Mutations in a helical minibinder against a bacterial SCP2 domain

A methionine on one helix of the target, an SCP2 domain-containing protein from a Myxococcales bacterium, meets both helices of the starting 81-residue minibinder. The site around it is largely nonpolar and borders a strand and loops with accessible backbone groups. All structures and binding outcomes described here come from computation, not experiment.

Target sequence: MVRRNPTEEQQMTPAEVFTDRIAKAAAAAAGGPNAAVYQFNVTGDGGGEWIVNMGEGTVAEGTDEDAECTITVTAEDFLGMVTGEVAGPQLFMTGRLQVGGNMALAMQLGSLLR

Starting binder: SKVEELREFLEEFEKFQEVFLEEVRKLIRKIREEAEKGNREESRRKIREILEELVIAIRNQKEMYRRSLRNLLEMIKKELQ

Predicted structure:
Amino acid sequence: MVRRNPTEEQQMTPAEVFTDRIAKAAAAAAGGPNAAVYQFNVTGDGGGEWIVNMGEGTVAEGTDEDAECTITVTAEDFLGMVTGEVAGPQLFMTGRLQVGGNMALAMQLGSLLR
Amino acid sequence: SKVEELREFLEEFEKFQEVFLEEVRKLIRKIREEAEKGNREESRRKIREILEELVIAIRNQKEMYRRSLRNLLEMIKKELQ
């Protein structure tokens, strides 16, 4: 029987990615040039809604109708982006990832998800 | 800095261009391969599905261009002030 190990990619959930990896990236970027607010809508099993505030360096569950950039993607594809199995531009191009609002902010997500 | 912000935008814009071109090449290649199997109903159905994927890719790239052009013009406007 294999127990969950926080260092193993195949055992991470979207919630764990947001509360650990993305939260650390946002905190490290706080006070920098990117002050955008992102709304992530992760669909399917293990999904949810998260607000990433790059200006404050915070991550919270919920929605923000004033977010400058909204990303909609399945949990499977979201985790694939995080692991590097698939690139964000490819998901966008094939309609698997949808961007609302400011596209230039969506383009900057590569560094956030690394 | 505004120059660094512009540079990062243009680098990401270029990445989207390369992904789009590769996707189109893949879809065209798939259509050609299906057409070489003969004019069968199954092959026509698959070609139709691939064309629908191509339309999706083109529409998404068109929207990316539209939004990116707006952003680029705003960056140019700010640089000239």

That methionine is target M93. The binder's first helix lays F9, E12, F16, V19 and F20 across a target surface that includes P89, F92, M93, M103, A104 and M107. From the second helix, N60 and R67 hydrogen-bond to target backbone, with M64 between them. Each candidate is compared with the parent, the best design so far, and all mutations are in the binder.

F16L+R67H is predicted to bind worse, and no reliable complex emerges. In the parent, F16 covers target P89, F92, M103 and M107, while R67 bonds to the backbone of target V99 and G101. Both replacements are shorter and may fall short of these partners.

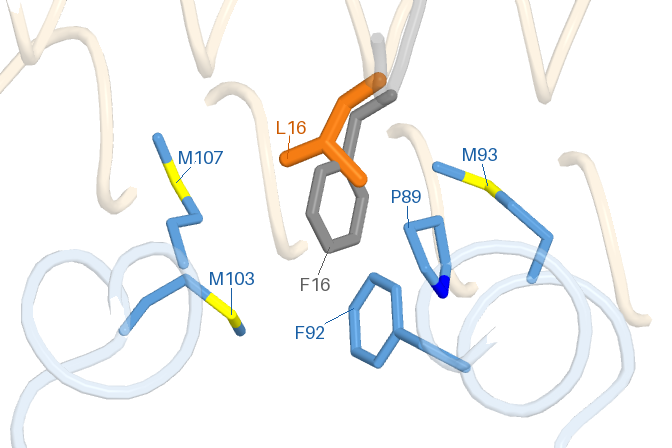
F16L near target P89, F92, M93, M103 and M107, with the old side chain gray, the new one orange and target residues blue. In every panel, a dashed line is a polar contact in that particular model; some don't hold up in repeat predictions, and the text doesn't count them.

F16W is predicted to bind better and is carried forward. Tryptophan meets the same target residues as phenylalanine, probably covering them more fully with its larger ring. Binder V19 also gains target M93, although binder Q61 loses it.

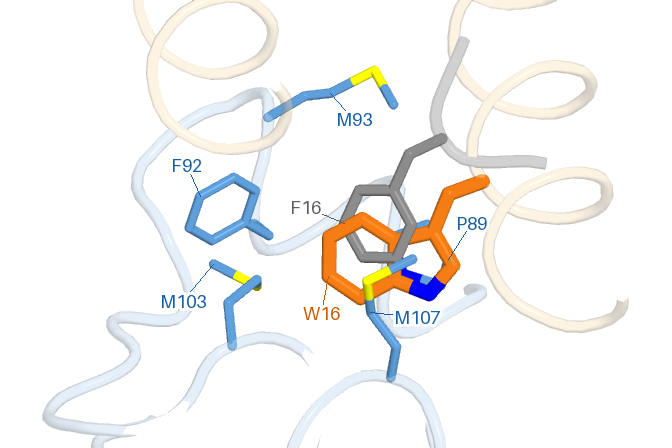
F16W with target P89, F92, M93, M103 and M107.

A57V brings a predicted gain and joins the parent. Alanine only grazes target M93, whereas valine rests against it, suggesting that the added methyl groups fill a small gap.

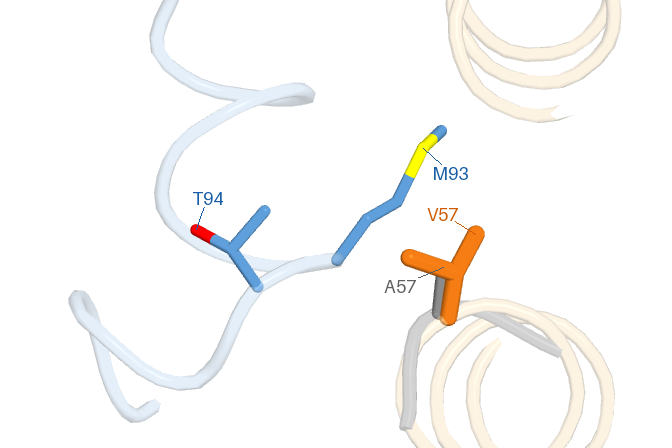
A57V beside target M93 and T94.

With E8R+F9W+E12K+F20L, predicted affinity falls sharply and the binder has no dependable placement. Parent F9 contacts target A104 and M107, F20 contacts target M93, and E12 forms a salt bridge with target R114. Lysine would make that attraction repulsive, but the altered aromatic residues could matter as much.

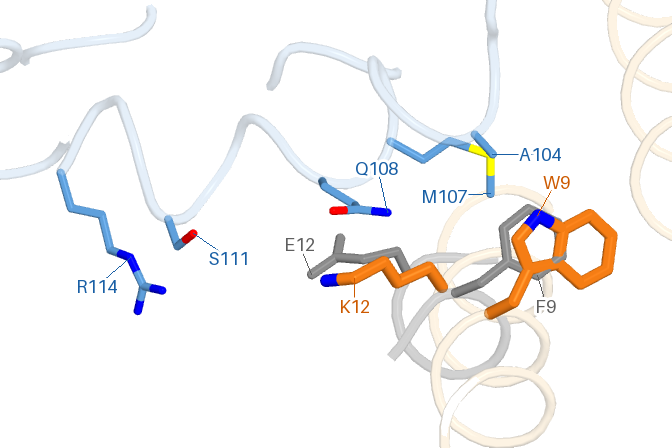
E12K and F9W near target A104, M107, S111 and R114.

E8A+E12M+K15L+M64R gives a large predicted loss, again without a trustworthy complex. It removes the acid that pairs with target R114 and puts a charge where M64 lies against target F92, M103 and M107. Burying arginine there is plausibly costly, though no candidate tests it alone.

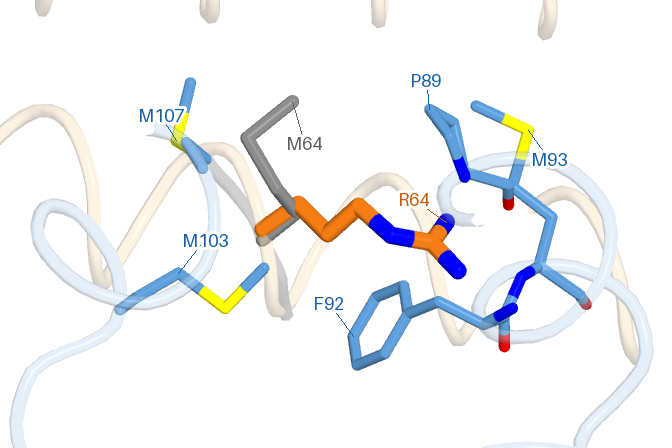
M64R, laid onto the parent's pose, with target F92, M93, M103 and M107.

E23L raises predicted affinity and is kept. Glutamate touches target Q90, while leucine reaches both Q90 and M93. A nonpolar side chain seems to extend the cover over the methionine without the cost of shielding a charge from water.

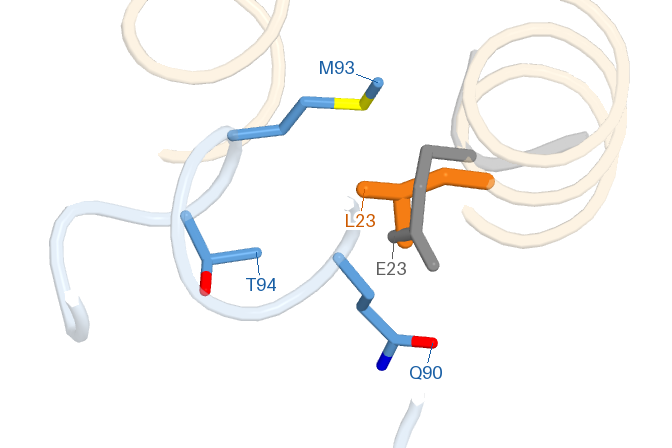
E23L with target Q90, M93 and T94.

N71E leaves predicted binding about the same, so the parent stands. Glutamate trades a hydrogen bond to the backbone of target A104 for one to target N102, while still touching A104. The salt bridge from binder E12 to target R114 also disappears, and the changes may offset one another.

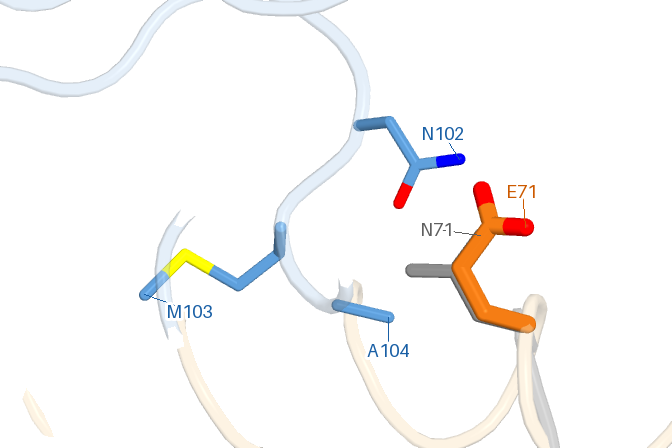
N71E beside target N102, M103 and A104.

E5L+E12R+F13V+R67E is predicted to bind far worse and yields no credible arrangement. It reverses the charge facing target R114, shrinks a ring that lies on target M107, and replaces the backbone-bonding R67 with an acid that cannot donate such bonds. Any of these could contribute.

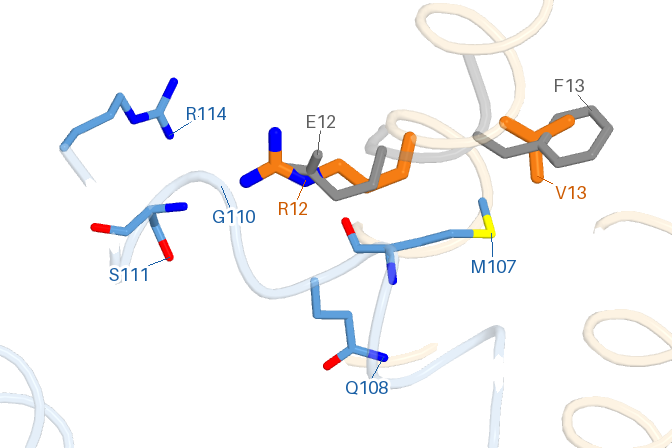
E12R and F13V near target M107, S111 and R114.

For E8K+V57L+M64F+R67Y, the predicted loss is large. Tyrosine lies against target M103, A104 and M107 but makes neither of arginine's backbone bonds. F64 finds no lasting partner, L57 keeps target M93 but loses T94, and binder F9 and F13 leave target M107. The interface appears to shift as a whole, obscuring individual effects.

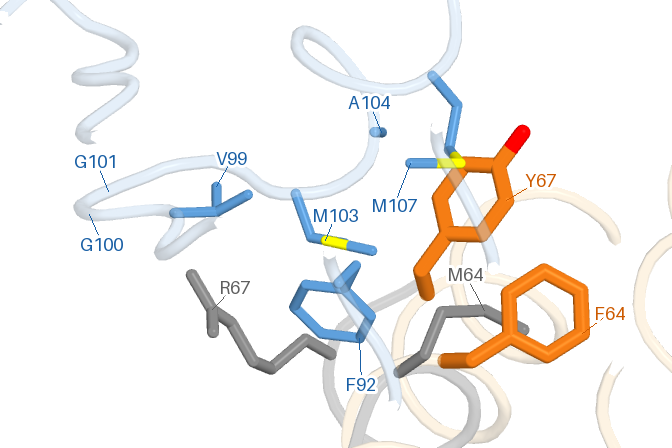
R67Y and M64F with target F92, V99, G101, M103, A104 and M107.

E12G+V57Y lowers predicted affinity steeply. Glycine gives up the salt bridge to target R114 and most of the contact with target M107, and it generally destabilizes helices. Tyrosine retains target T94 but loses M93, perhaps being too bulky for the space valine fills.

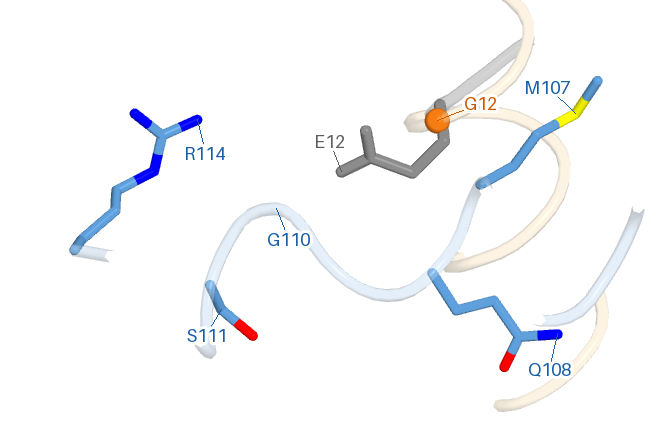
E12G near target M107, S111 and R114.

R67V is predicted to bind much worse. Valine touches target M103 and A104 but cannot hydrogen-bond to the backbone of target V99 and G101, and the distant salt bridge from binder E12 is lost too. This single mutation suggests that nonpolar contact cannot replace arginine's reach and hydrogen-bond donors.

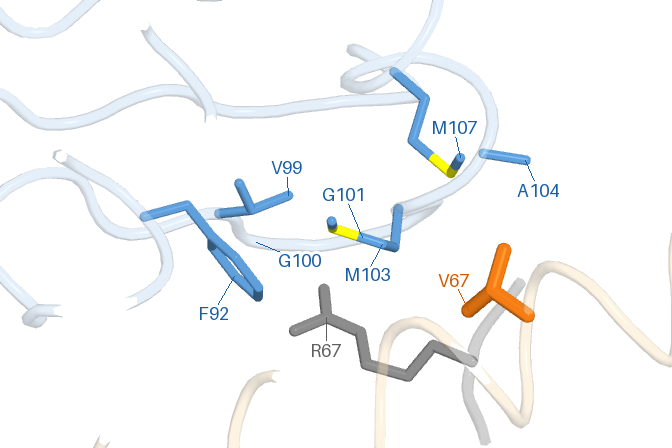
R67V with target V99, G101, M103 and A104.

N60L produces a large predicted loss, leaving the binder's position uncertain. Asparagine both touches target F92 and M93 and bonds to their backbone. Leucine is similar in size but has no polar group, so those bonds probably help fix the binder in place.

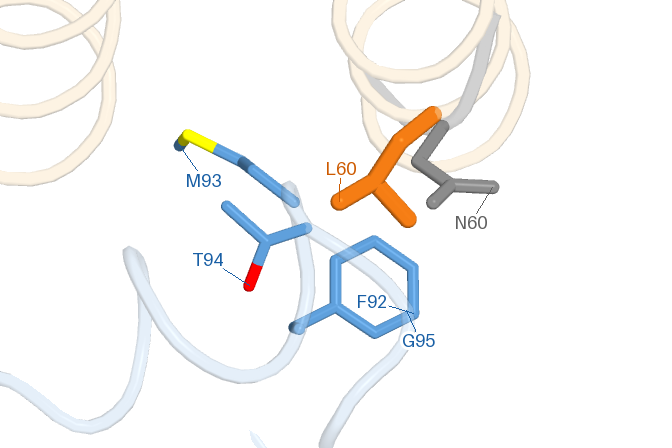
N60L, laid onto the parent's pose, near target F92, M93, T94 and G95.

Under K15I+M64F, predicted affinity rises, and this candidate becomes the parent. Isoleucine removes a positive charge close to target R114. Phenylalanine contacts target M103 and M107, though not F92 as methionine did, and binder E12 gains a bond to the backbone of target S111. Reduced repulsion and ring contact with the methionines are both plausible causes. M64F also appeared in an unfavorable combination above, so its own contribution is unresolved.

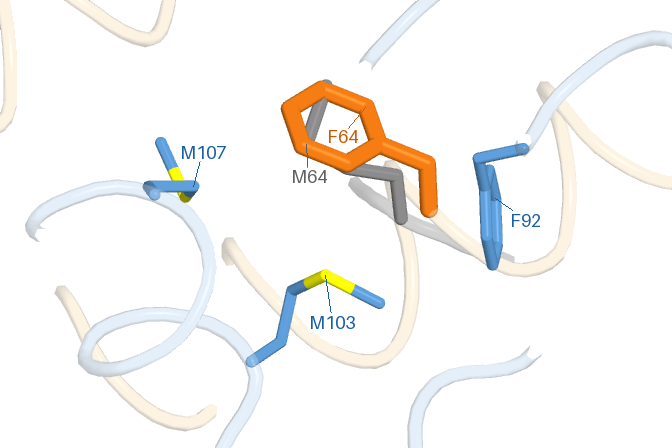
M64F with target F92, M103 and M107.

L23K is predicted to bind far worse. Lysine keeps target M93 but loses Q90, while binder W16 loses M93 and binder E12 loses its bond to target S111. Leucine now outperforms both an acid and a base here, implying a preference for a nonpolar side chain.

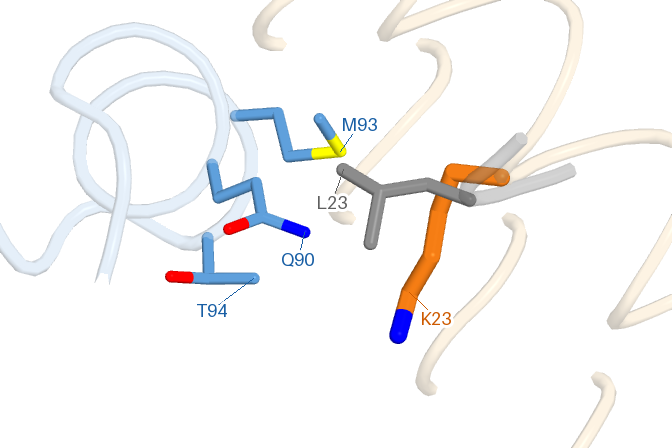
L23K beside target Q90, M93 and T94.

F64H+R67H causes a steep fall in predicted affinity. H64 touches only target M107 and H67 only target M103, with the bonds to target V99 and G101 gone. Histidine is probably too short to stand in for arginine and may be too polar for position 64.

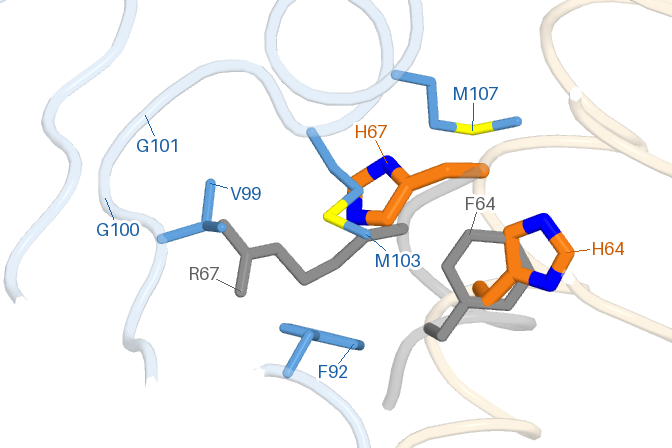
R67H and F64H with target F92, V99, G101, M103 and M107.

E12Y results in a large predicted loss. Tyrosine contacts target M107 and Q108 but forfeits both the salt bridge to target R114 and the bond to target S111. The salt bridge vanished harmlessly with N71E, so the cost may reflect the combined polar losses or the ring's bulk.

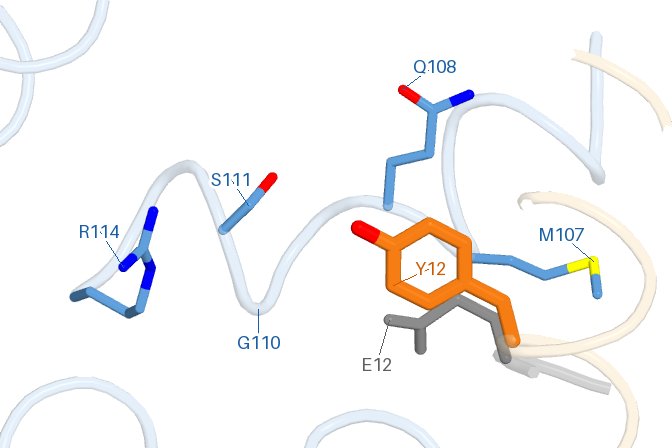
E12Y near target M107, Q108, S111 and R114.

R25E+Q61W+S68A+N71E is predicted to bind better and is retained. W61 lies against target M93, which glutamine only brushed, and E71 bonds to target N102 in place of asparagine's bonds to the target backbone. Position 25 stays clear of the target, and position 68 remains marginal. Since N71E was neutral in an earlier parent, W61 is a plausible source of the gain, but it is not tested alone.

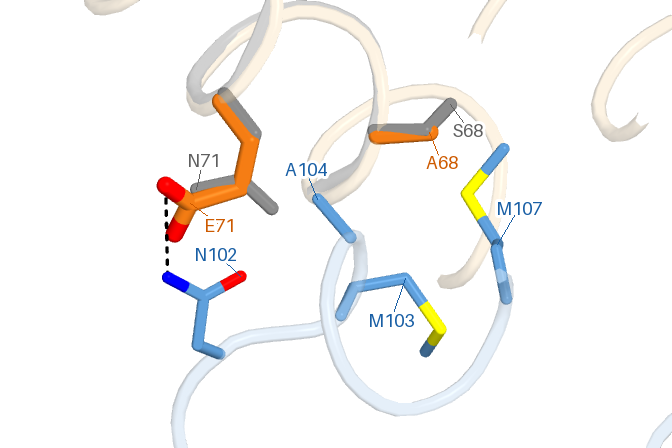
N71E and S68A near target N102, M103, A104 and M107.

This candidate is the best overall. It carries K15I+F16W+E23L+R25E+A57V+Q61W+M64F+S68A+N71E, has a confidently modelled interface, and is predicted to bind far better than the starting design.

Final binder: SKVEELREFLEEFEIWQEVFLELVEKLIRKIREEAEKGNREESRRKIREILEELVIVIRNWKEFYRRALRELLEMIKKELQ

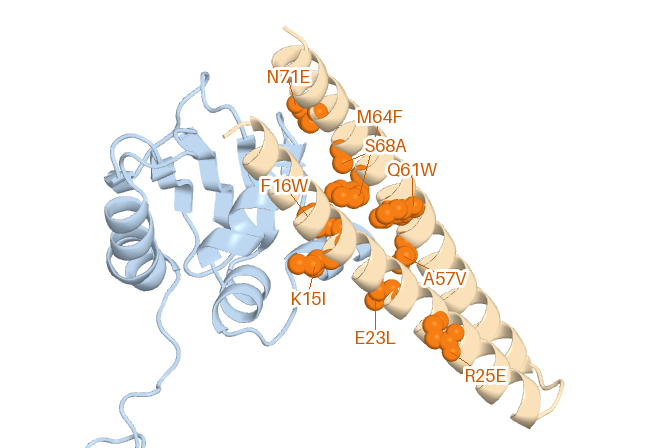
The final complex, with the target pale blue, the binder pale orange and side chains that differ from the start as orange spheres.

The predictions favor a binder that surrounds the target's methionines with well-fitted nonpolar side chains. Binder W16, F20, L23, V57 and W61 enclose target M93, while binder F9, F13, W16 and F64 cover target M107. The clearest support is for a large aromatic residue at 16, a compact branched one at 57 and an uncharged aliphatic one at 23.

The predictions also favor specific polar partners around this patch: binder N60 for the backbone of target F92 and M93, binder R67 for the backbone of target V99 and G101, and binder E12 near target R114. Position 71 accepts asparagine or glutamate. Hydrophobic replacements at 12, 60 or 67 and lysine at 23 are best avoided. Positive charge at 12 or 64 and tyrosine at 57 also look unfavorable, though that evidence comes only from combined mutations.